# Substitutions in a minibinder against HxlR

The target is the HTH-type transcriptional activator HxlR from Bacteroidota, possibly one domain of it: MRLLWFIIEGFQRPSELQRKIPGASSRVLNVQLKELENHELVEKIIYPVVPPKVEYFLTEFGKSLIPVIGAIGQWGDEHDQRLRTLIEKNIQP

The starting design is an 87-residue minibinder: SKKDIKEALKKLKRLLRKIGISEEIIEQMEKQLFEAFKKDSLLFIILDLALHYFEDEAKKNGDDSDEVVGRKMLFVAYVLLVYAKSQ

Computed backbone of the complex, before any changes:
């Protein structure tokens, strides 16, 4: 599911996220948002307005993961042959 | 969810086939990753994020090749497995 990716792209409200993932029920969406929150990748902000407004934001910890993903990808691309050899050696039953 | 894990792993398998990884290794990686993701959803979140990140990166660079994405995902998948085995 692309939930974390949409939050990285700046979609913050549950209704916006629901529109981006129309096949997911609101219950499934809320469970996955809770999972991301439990891992401290996103945070929920509840605005003191009537009716209450809820938005999800990428945390500083969550933001810090993005360049790590990029670096892992670059390292994997640069060391393709070595990695293939290591995987074949170490993924045996 | 288990459905989401299976969909992501199905995509990973297609990418790994494209770069020539043997079916035996692909099946072992899938099996081990599935068990790891059931135990620790953060590992699945990382794999799923990496899939979208590298697909978007390749598209922006004008390189829409599954081969480029596959090479990068091979290392991501391996790192997650090594971490999972160390727990």
């Amino acid at each position: 599911m692309r939930l974390l990716w949409f939050i990285i792209e700046g979609f913050q409200r549950p209704s916006e996220l629901q529109r981006k993932i129309p096949g997911a029920s609101s219950r499934v969406l809320n469970v996955q948002l809770k999972e991301l929150e439990n891992h401290e990748l996103v945070e929920k902000i509840i605005y003191p307005v009537v009716p209450p407004k809820v938005e999800y934001f990428l945390t500083e910890f969550g933001k810090s993961l993005i360049p790590v993903i990029g670096a892992i990808g670059q390292w994997g691309d640069e060391h393709d042959q070595r990695l293939r050899t290591l995987i074949e050696k170490n993924i045996q039953p | 969810s288990k459905k989401d894990i299976k969909e992501a792993l199905k995509k990973l398998k297609r990418l790994l086939r494209k770069i020539g990884i043997s079916e035996e290794i692909i099946e072992q990686m899938e099996k081990q990753l599935f068990e790891a993701f059931k135990k620790d959803s953060l590992l699945f979140i990382i794999l799923d994020l990496a899939l979208h990140y590298f697909e978007d990166e390749a598209k922006k660079n004008g390189d829409d090749s599954d081969e480029v994405v596959g090479r990068k995902m091979l290392f991501v998948a391996y790192v997650l497995l090594v971490y999972a085995k160390s727990q």

The binder's third helix lies against a largely hydrophobic target surface that includes Leu4, Trp5, Leu65 and Ile69. Its fourth helix crosses target Gly73 and Gly76 toward Ile87, while its first two reach target Arg84 and Ile91.

All structures and binding outcomes here are computed, not measured. Each mutant is compared with the parent, the best design so far, and every substitution is in the binder.

## 1. Positions 52, 53 and 54

What follows from changing histidine 52 to glutamate, tyrosine 53 to tryptophan and phenylalanine 54 to tyrosine?

The mutant is a poorer predicted binder and is dropped. In the third helix, Glu52 gains a salt bridge to target Arg2, and Tyr54 hydrogen-bonds to the target backbone. Trp53, however, loses target Ile69 and Gly70. Its larger ring may fit badly, though no substitution is tested alone.

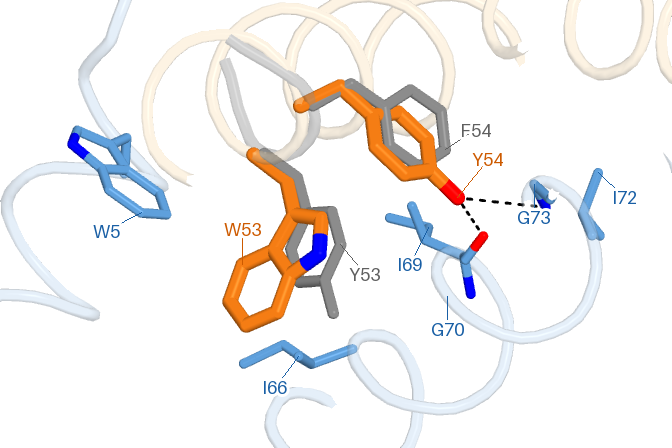
Tyrosine 53 to tryptophan and phenylalanine 54 to tyrosine near target Trp5, Ile69 and Gly73, with old side chains gray, new ones orange and target residues blue. Throughout, dashed lines are the polar contacts of just the one model drawn; the text follows the consensus of the predictions, so the two can differ.

## 2. Position 56

Does changing aspartate 56 to glutamate matter?

Predicted binding is about the same, so the parent stays. Both acids rest against target Trp5 near Glu9, and the extra length leaves the like charges close together.

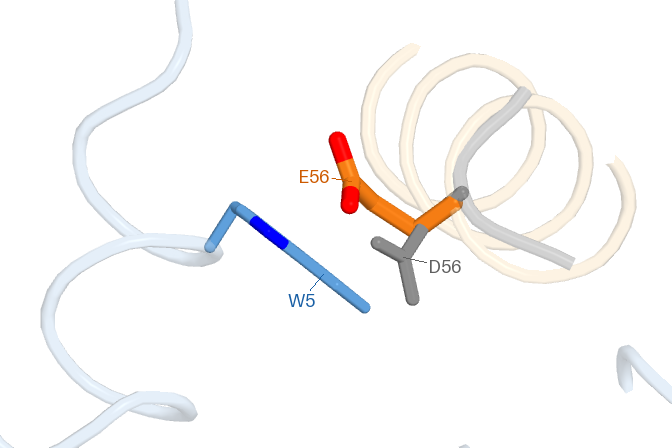
Aspartate 56 to glutamate beside target Trp5.

## 3. Positions 4 and 48

What about aspartate 4 to glutamate with aspartate 48 to valine?

This is a poorer predicted binder, and neither is kept. Glu4, in the first helix, preserves a hydrogen bond to target Gln32. Val48 packs against target Met1, but an acid near target Arg2 is gone, as is the hydrogen bond from binder His52 to that arginine.

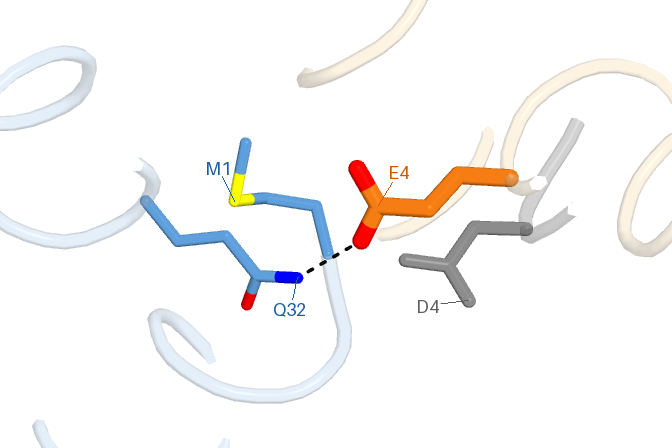
Aspartate 4 to glutamate near target Met1 and Gln32.

## 4. Position 4

How does aspartate 4 to glutamate fare alone?

It is a comparable predicted binder, and the parent stands. Either acid hydrogen-bonds to target Gln32, which points to Val48 as the likely liability in the previous mutant.

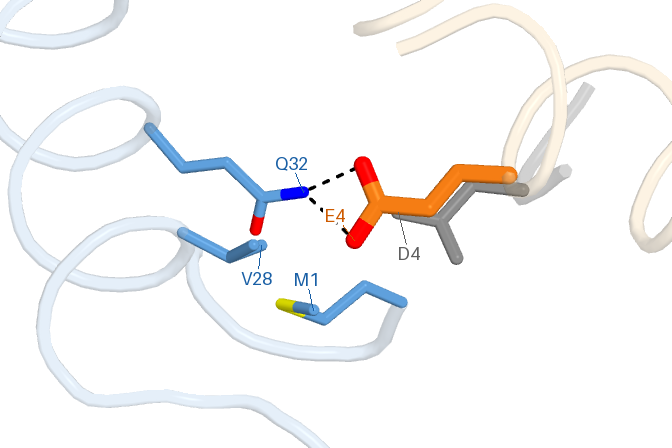
Aspartate 4 to glutamate with target Met1, Val28 and Gln32.

## 5. Positions 4, 32 and 52

Suppose aspartate 4 to glutamate comes with glutamine 32 to glutamate and histidine 52 to aspartate?

The result is a better predicted binder and becomes the parent. Asp52 turns a hydrogen bond with target Arg2 into a salt bridge while staying against target Trp5. Glu4 shifts to target Met1, and binder Glu32 has no lasting contact. The charge pair is a plausible contributor, although Glu52 also formed it in the poorer first mutant.

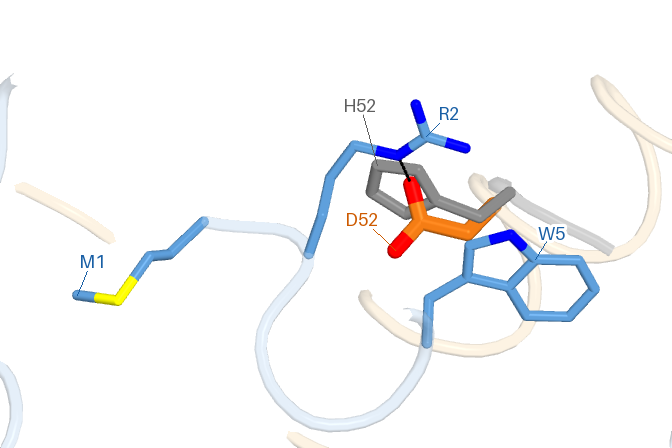
Histidine 52 to aspartate near target Met1, Arg2 and Trp5.

## 6. Position 85

What does lysine 85 to arginine do?

Predicted binding hardly moves, and lysine stays. At the end of the fourth helix, arginine turns a glancing contact into a hydrogen bond with the backbone of target Asn90. Such a peripheral bond may be worth little in competition with water.

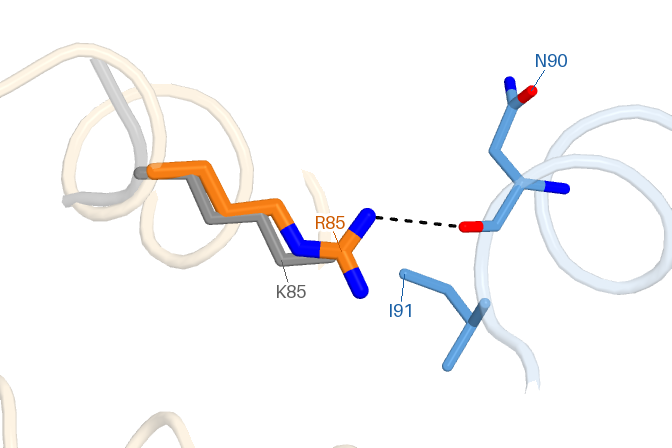
Lysine 85 to arginine beside target Asn90 and Ile91.

## 7. Positions 25 and 54

How do isoleucine 25 to valine and phenylalanine 54 to tyrosine combine?

They give a better predicted binder, and both carry forward. Val25, in the second helix, keeps target Glu88 and Ile91. Tyr54 still packs against target Ile69 and adds hydrogen bonds to the backbone of Ile69 and Gly73. Glycine leaves backbone accessible, which may suit a hydroxyl, but the credit cannot be divided.

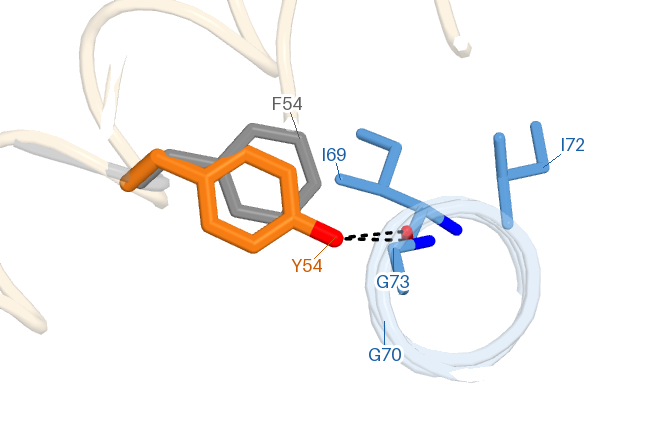
Phenylalanine 54 to tyrosine near target Ile69 and Gly73.

## 8. Positions 41 and 75

What happens with serine 41 to valine and phenylalanine 75 to methionine?

The pair makes a poorer predicted binder and is set aside. Without a hydroxyl, Val41 in the third helix cannot keep serine's hydrogen bonds to target Glu35 and His39. Met75, in the fourth, trades target Asp80 for Ile72 and Trp75. The lost bonds are a plausible cost.

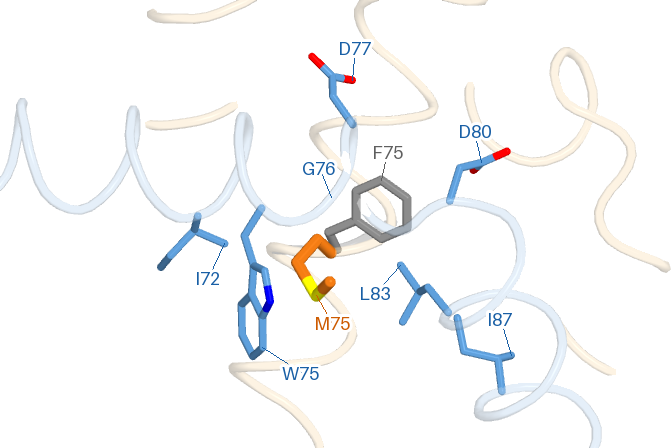
Phenylalanine 75 to methionine among target Ile72, Trp75, Asp80 and Leu83.

## 9. Positions 19 and 50

Where do isoleucine 19 to glutamine and alanine 50 to tyrosine lead?

They yield a far poorer predicted binder, and the parent remains. Gln19, in the first helix, still hydrogen-bonds to target Arg84. Tyr50 adds target Ile72 to alanine's contact with Ile69, while binder Ser41 and Met29 lose contacts elsewhere. A large ring may be wedging the helices out of place, though Gln19 could share the blame.

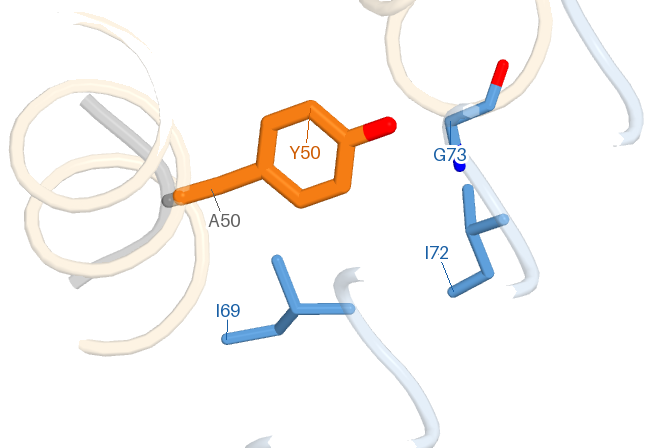
Alanine 50 to tyrosine beside target Ile69, Ile72 and Gly73.

## 10. Positions 41 and 75

What comes of serine 41 to histidine with phenylalanine 75 to arginine?

This mutant is a poorer predicted binder and is not kept. Arg75 forms salt bridges with target Asp77 and Asp80 but leaves Leu83. His41 rests against target His39 without serine's hydrogen bonds. Both Ser41 replacements lose those bonds, suggesting they matter, although position 75 changes each time too.

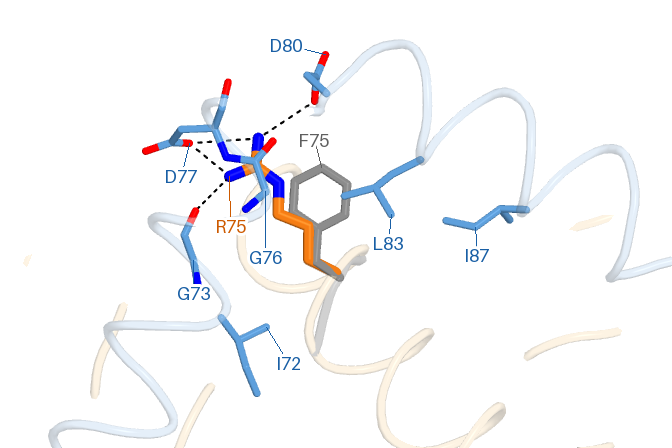
Phenylalanine 75 to arginine near target Asp77, Asp80 and Leu83.

## 11. Positions 21, 75 and 78

What is the effect of isoleucine 21 to threonine, phenylalanine 75 to threonine and tyrosine 78 to isoleucine?

Predicted binding stays roughly level, and none is adopted. Loop position 21 only brushes the target either way. Thr75 exchanges target Asp80 and Leu83 for Ile72 and Trp75. Ile78 keeps target Ile87 but loses Ile91 and the hydrogen bond to Asn90. A new bond from the binder's Ser22 backbone to target Glu88 may compensate; neither ring seems indispensable.

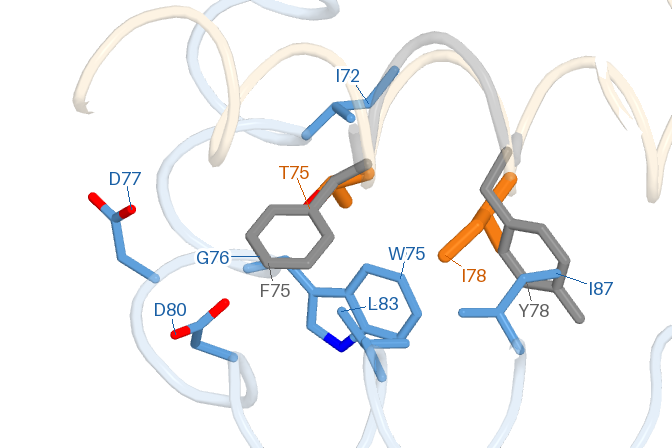
Phenylalanine 75 to threonine and tyrosine 78 to isoleucine near target Trp75, Leu83 and Ile87.

## 12. Position 71

Does the charge reversal of arginine 71 to glutamate register?

The mutant is an equivalent predicted binder, so arginine stays. In the parent, this fourth-helix residue lies near target Arg84, whereas glutamate lies near target Asp80. One repulsion apparently replaces another.

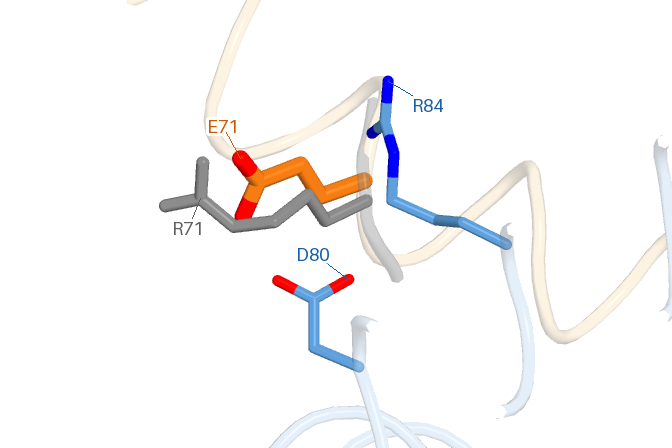
Arginine 71 to glutamate near target Asp80 and Arg84.

## 13. Positions 71 and 74

How about arginine 71 to histidine with leucine 74 to histidine?

It is a much poorer predicted binder and is discarded. His71 hydrogen-bonds to target Asp80 and Arg84, and His74 adds Arg84 to leucine's contact with Ile87. These gains do not explain the drop. Burying a polar ring against target Ile87 may be costly.

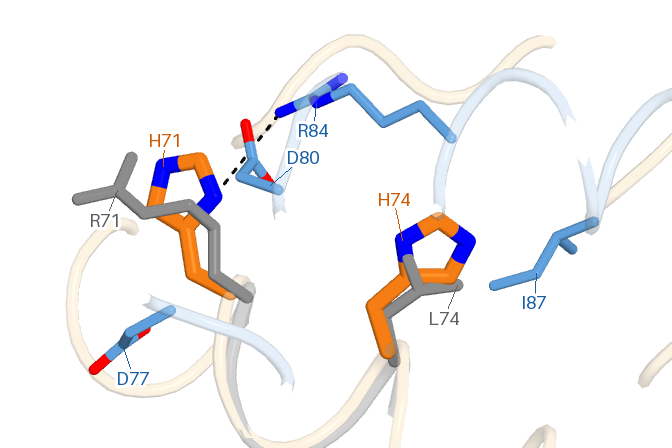
Arginine 71 to histidine and leucine 74 to histidine near target Asp80, Arg84 and Ile87.

## 14. Positions 19 and 54

What results from isoleucine 19 to valine and tyrosine 54 to aspartate?

The outcome is a far poorer predicted binder, leaving the parent in place. Val19 keeps its backbone hydrogen bond to target Arg84 but no longer packs there. Asp54 loses both backbone bonds and the packing against target Ile69. A short, charged side chain probably suits this nonpolar patch badly, though both substitutions remove contacts.

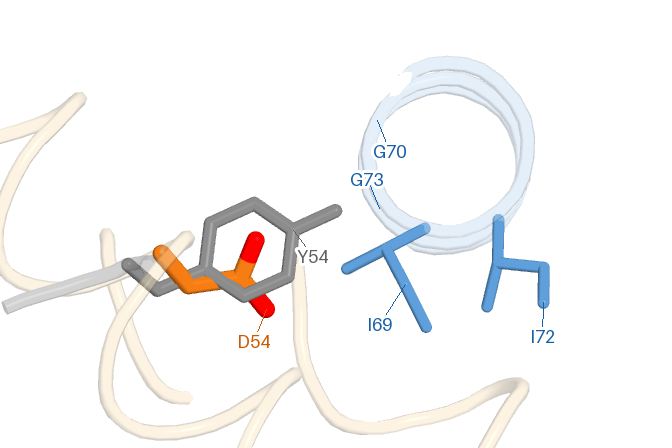
Tyrosine 54 to aspartate near target Ile69 and Gly73.

## 15. Positions 19, 25 and 53

How does the binder respond to isoleucine 19 to tyrosine, valine 25 to proline and tyrosine 53 to glycine?

It becomes a much poorer predicted binder, and all three are dropped. Tyr19 adds a hydrogen bond to target Arg84, and Pro25 keeps valine's contacts. Gly53 only grazes target Trp5 and abandons Ile66, Ile69 and Gly70. That cavity is the likeliest cause, although proline and glycine can also destabilize helices.

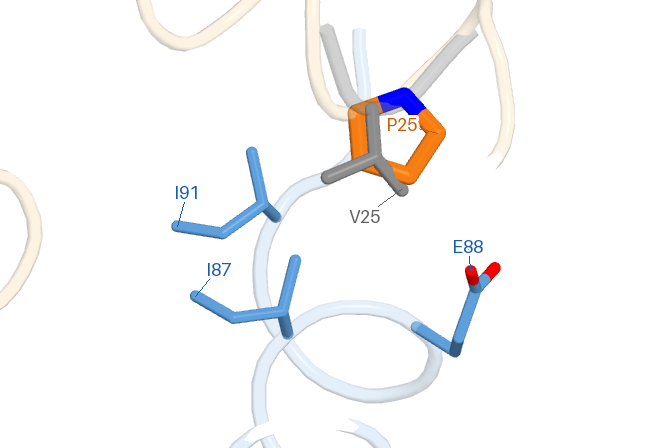
Valine 25 to proline near target Ile87, Glu88 and Ile91.

## 16. Position 75

What does phenylalanine 75 to tyrosine do on its own?

It produces a better predicted binder, which becomes the parent. The ring retains target Gly76, Asp80 and Leu83 and extends to Gly73 and Asp77. New hydrogen bonds reach Asp80 and the Gly76 backbone. Tyrosine seems to satisfy polar groups while preserving the Leu83 packing that arginine gives up.

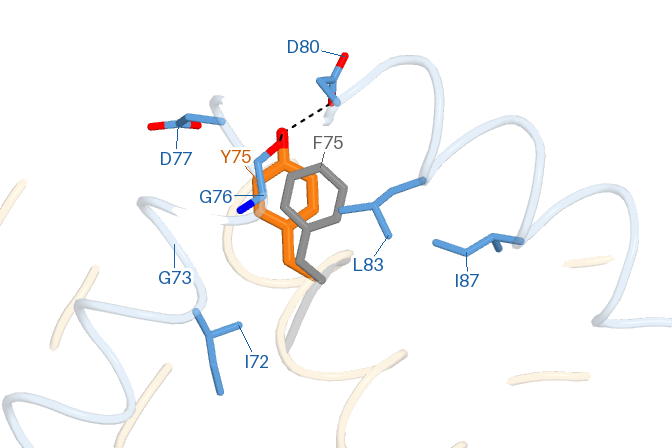
Phenylalanine 75 to tyrosine among target Gly76, Asp77, Asp80 and Leu83.

## 17. Positions 29 and 49

What follows from methionine 29 to leucine and leucine 49 to phenylalanine?

This is a poorer predicted binder, and neither carries forward. Leu29 keeps target Ile91, and Phe49 touches the same target residues as leucine: Leu4, Trp5, Ile8, Leu65, Ile66 and Ile69. The contacts explain little, though binder Ile45 loses target Leu41, perhaps because the ring crowds the pocket.

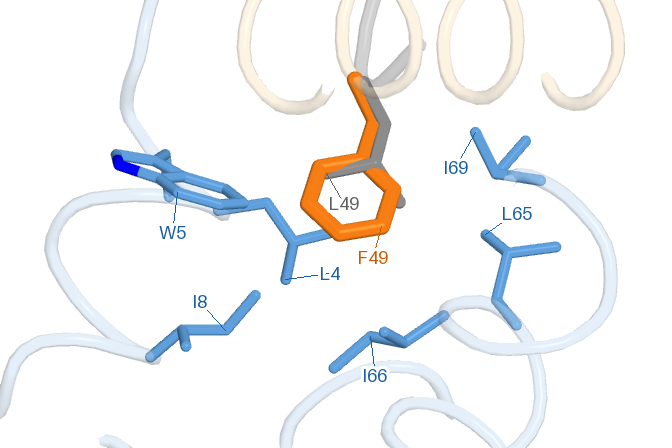
Leucine 49 to phenylalanine among target Leu4, Trp5, Ile8, Leu65, Ile66 and Ile69.

## 18. Positions 28, 54 and 66

What about glutamine 28 to lysine, tyrosine 54 to phenylalanine and aspartate 66 to leucine?

Predicted binding is essentially unchanged, and the parent stays. Lys28 keeps target Ile91 but loses Gln92 and Pro93, while binder position 66 has no lasting contact either way. Phe54 gives up the backbone bonds yet packs against target Ile69 and Gly73, suggesting that the ring matters more than its hydroxyl.

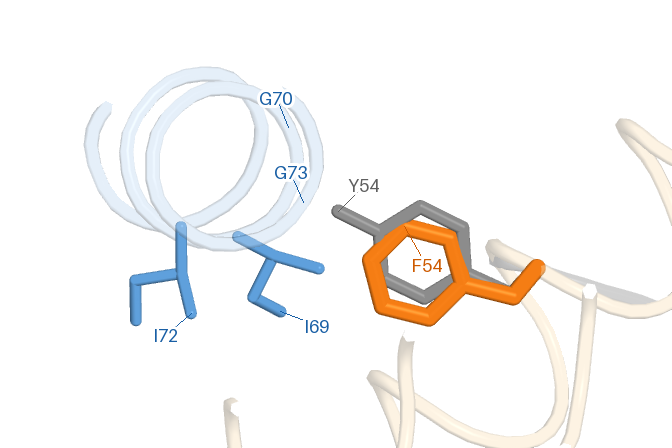
Tyrosine 54 to phenylalanine beside target Ile69 and Gly73.

## The resulting design

The best design is mutant 16: SKKEIKEALKKLKRLLRKIGISEEVIEQMEKELFEAFKKDSLLFIILDLALDYYEDEAKKNGDDSDEVVGRKMLYVAYVLLVYAKSQ

It carries Glu4, Val25, Glu32, Asp52, Tyr54 and Tyr75, and is a far better predicted binder than the start, with a confidently modelled interface.

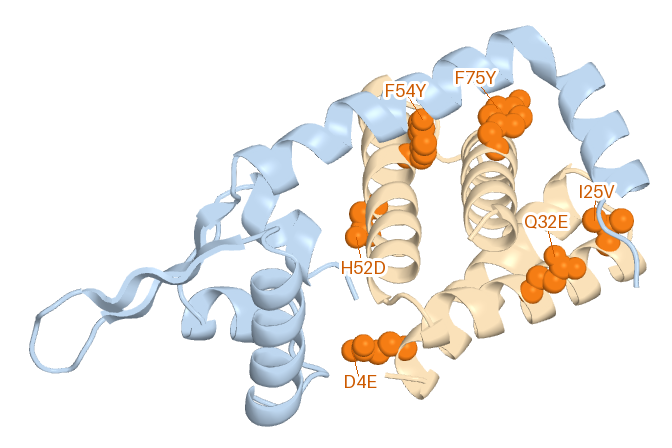
The final complex, with the target pale blue, the binder pale orange and side chains that differ from the start as orange spheres.

## What the target wants

The predictions favor a closely fitted hydrophobic face on the binder's third helix: leucine at 49, a small residue at 50, tyrosine at 53 and an aromatic ring at 54, covering target Trp5 and the surface around Ile69. Around it, they favor Ser41 bonding to target Glu35 and His39, acids at 48 and 52 near target Arg2, isoleucine at 19 by target Arg84, and a nonpolar residue at 74 against target Ile87. Most of these preferences are inferred from combined substitutions. The one isolated gain is Tyr75, which packs over target Gly76 and hydrogen-bonds to Asp80.

The predictions argue against extra bulk at 49, 50 or 53, against stripping the rings from 53 or 54, and against trading hydrophobic fit for additional polar contacts.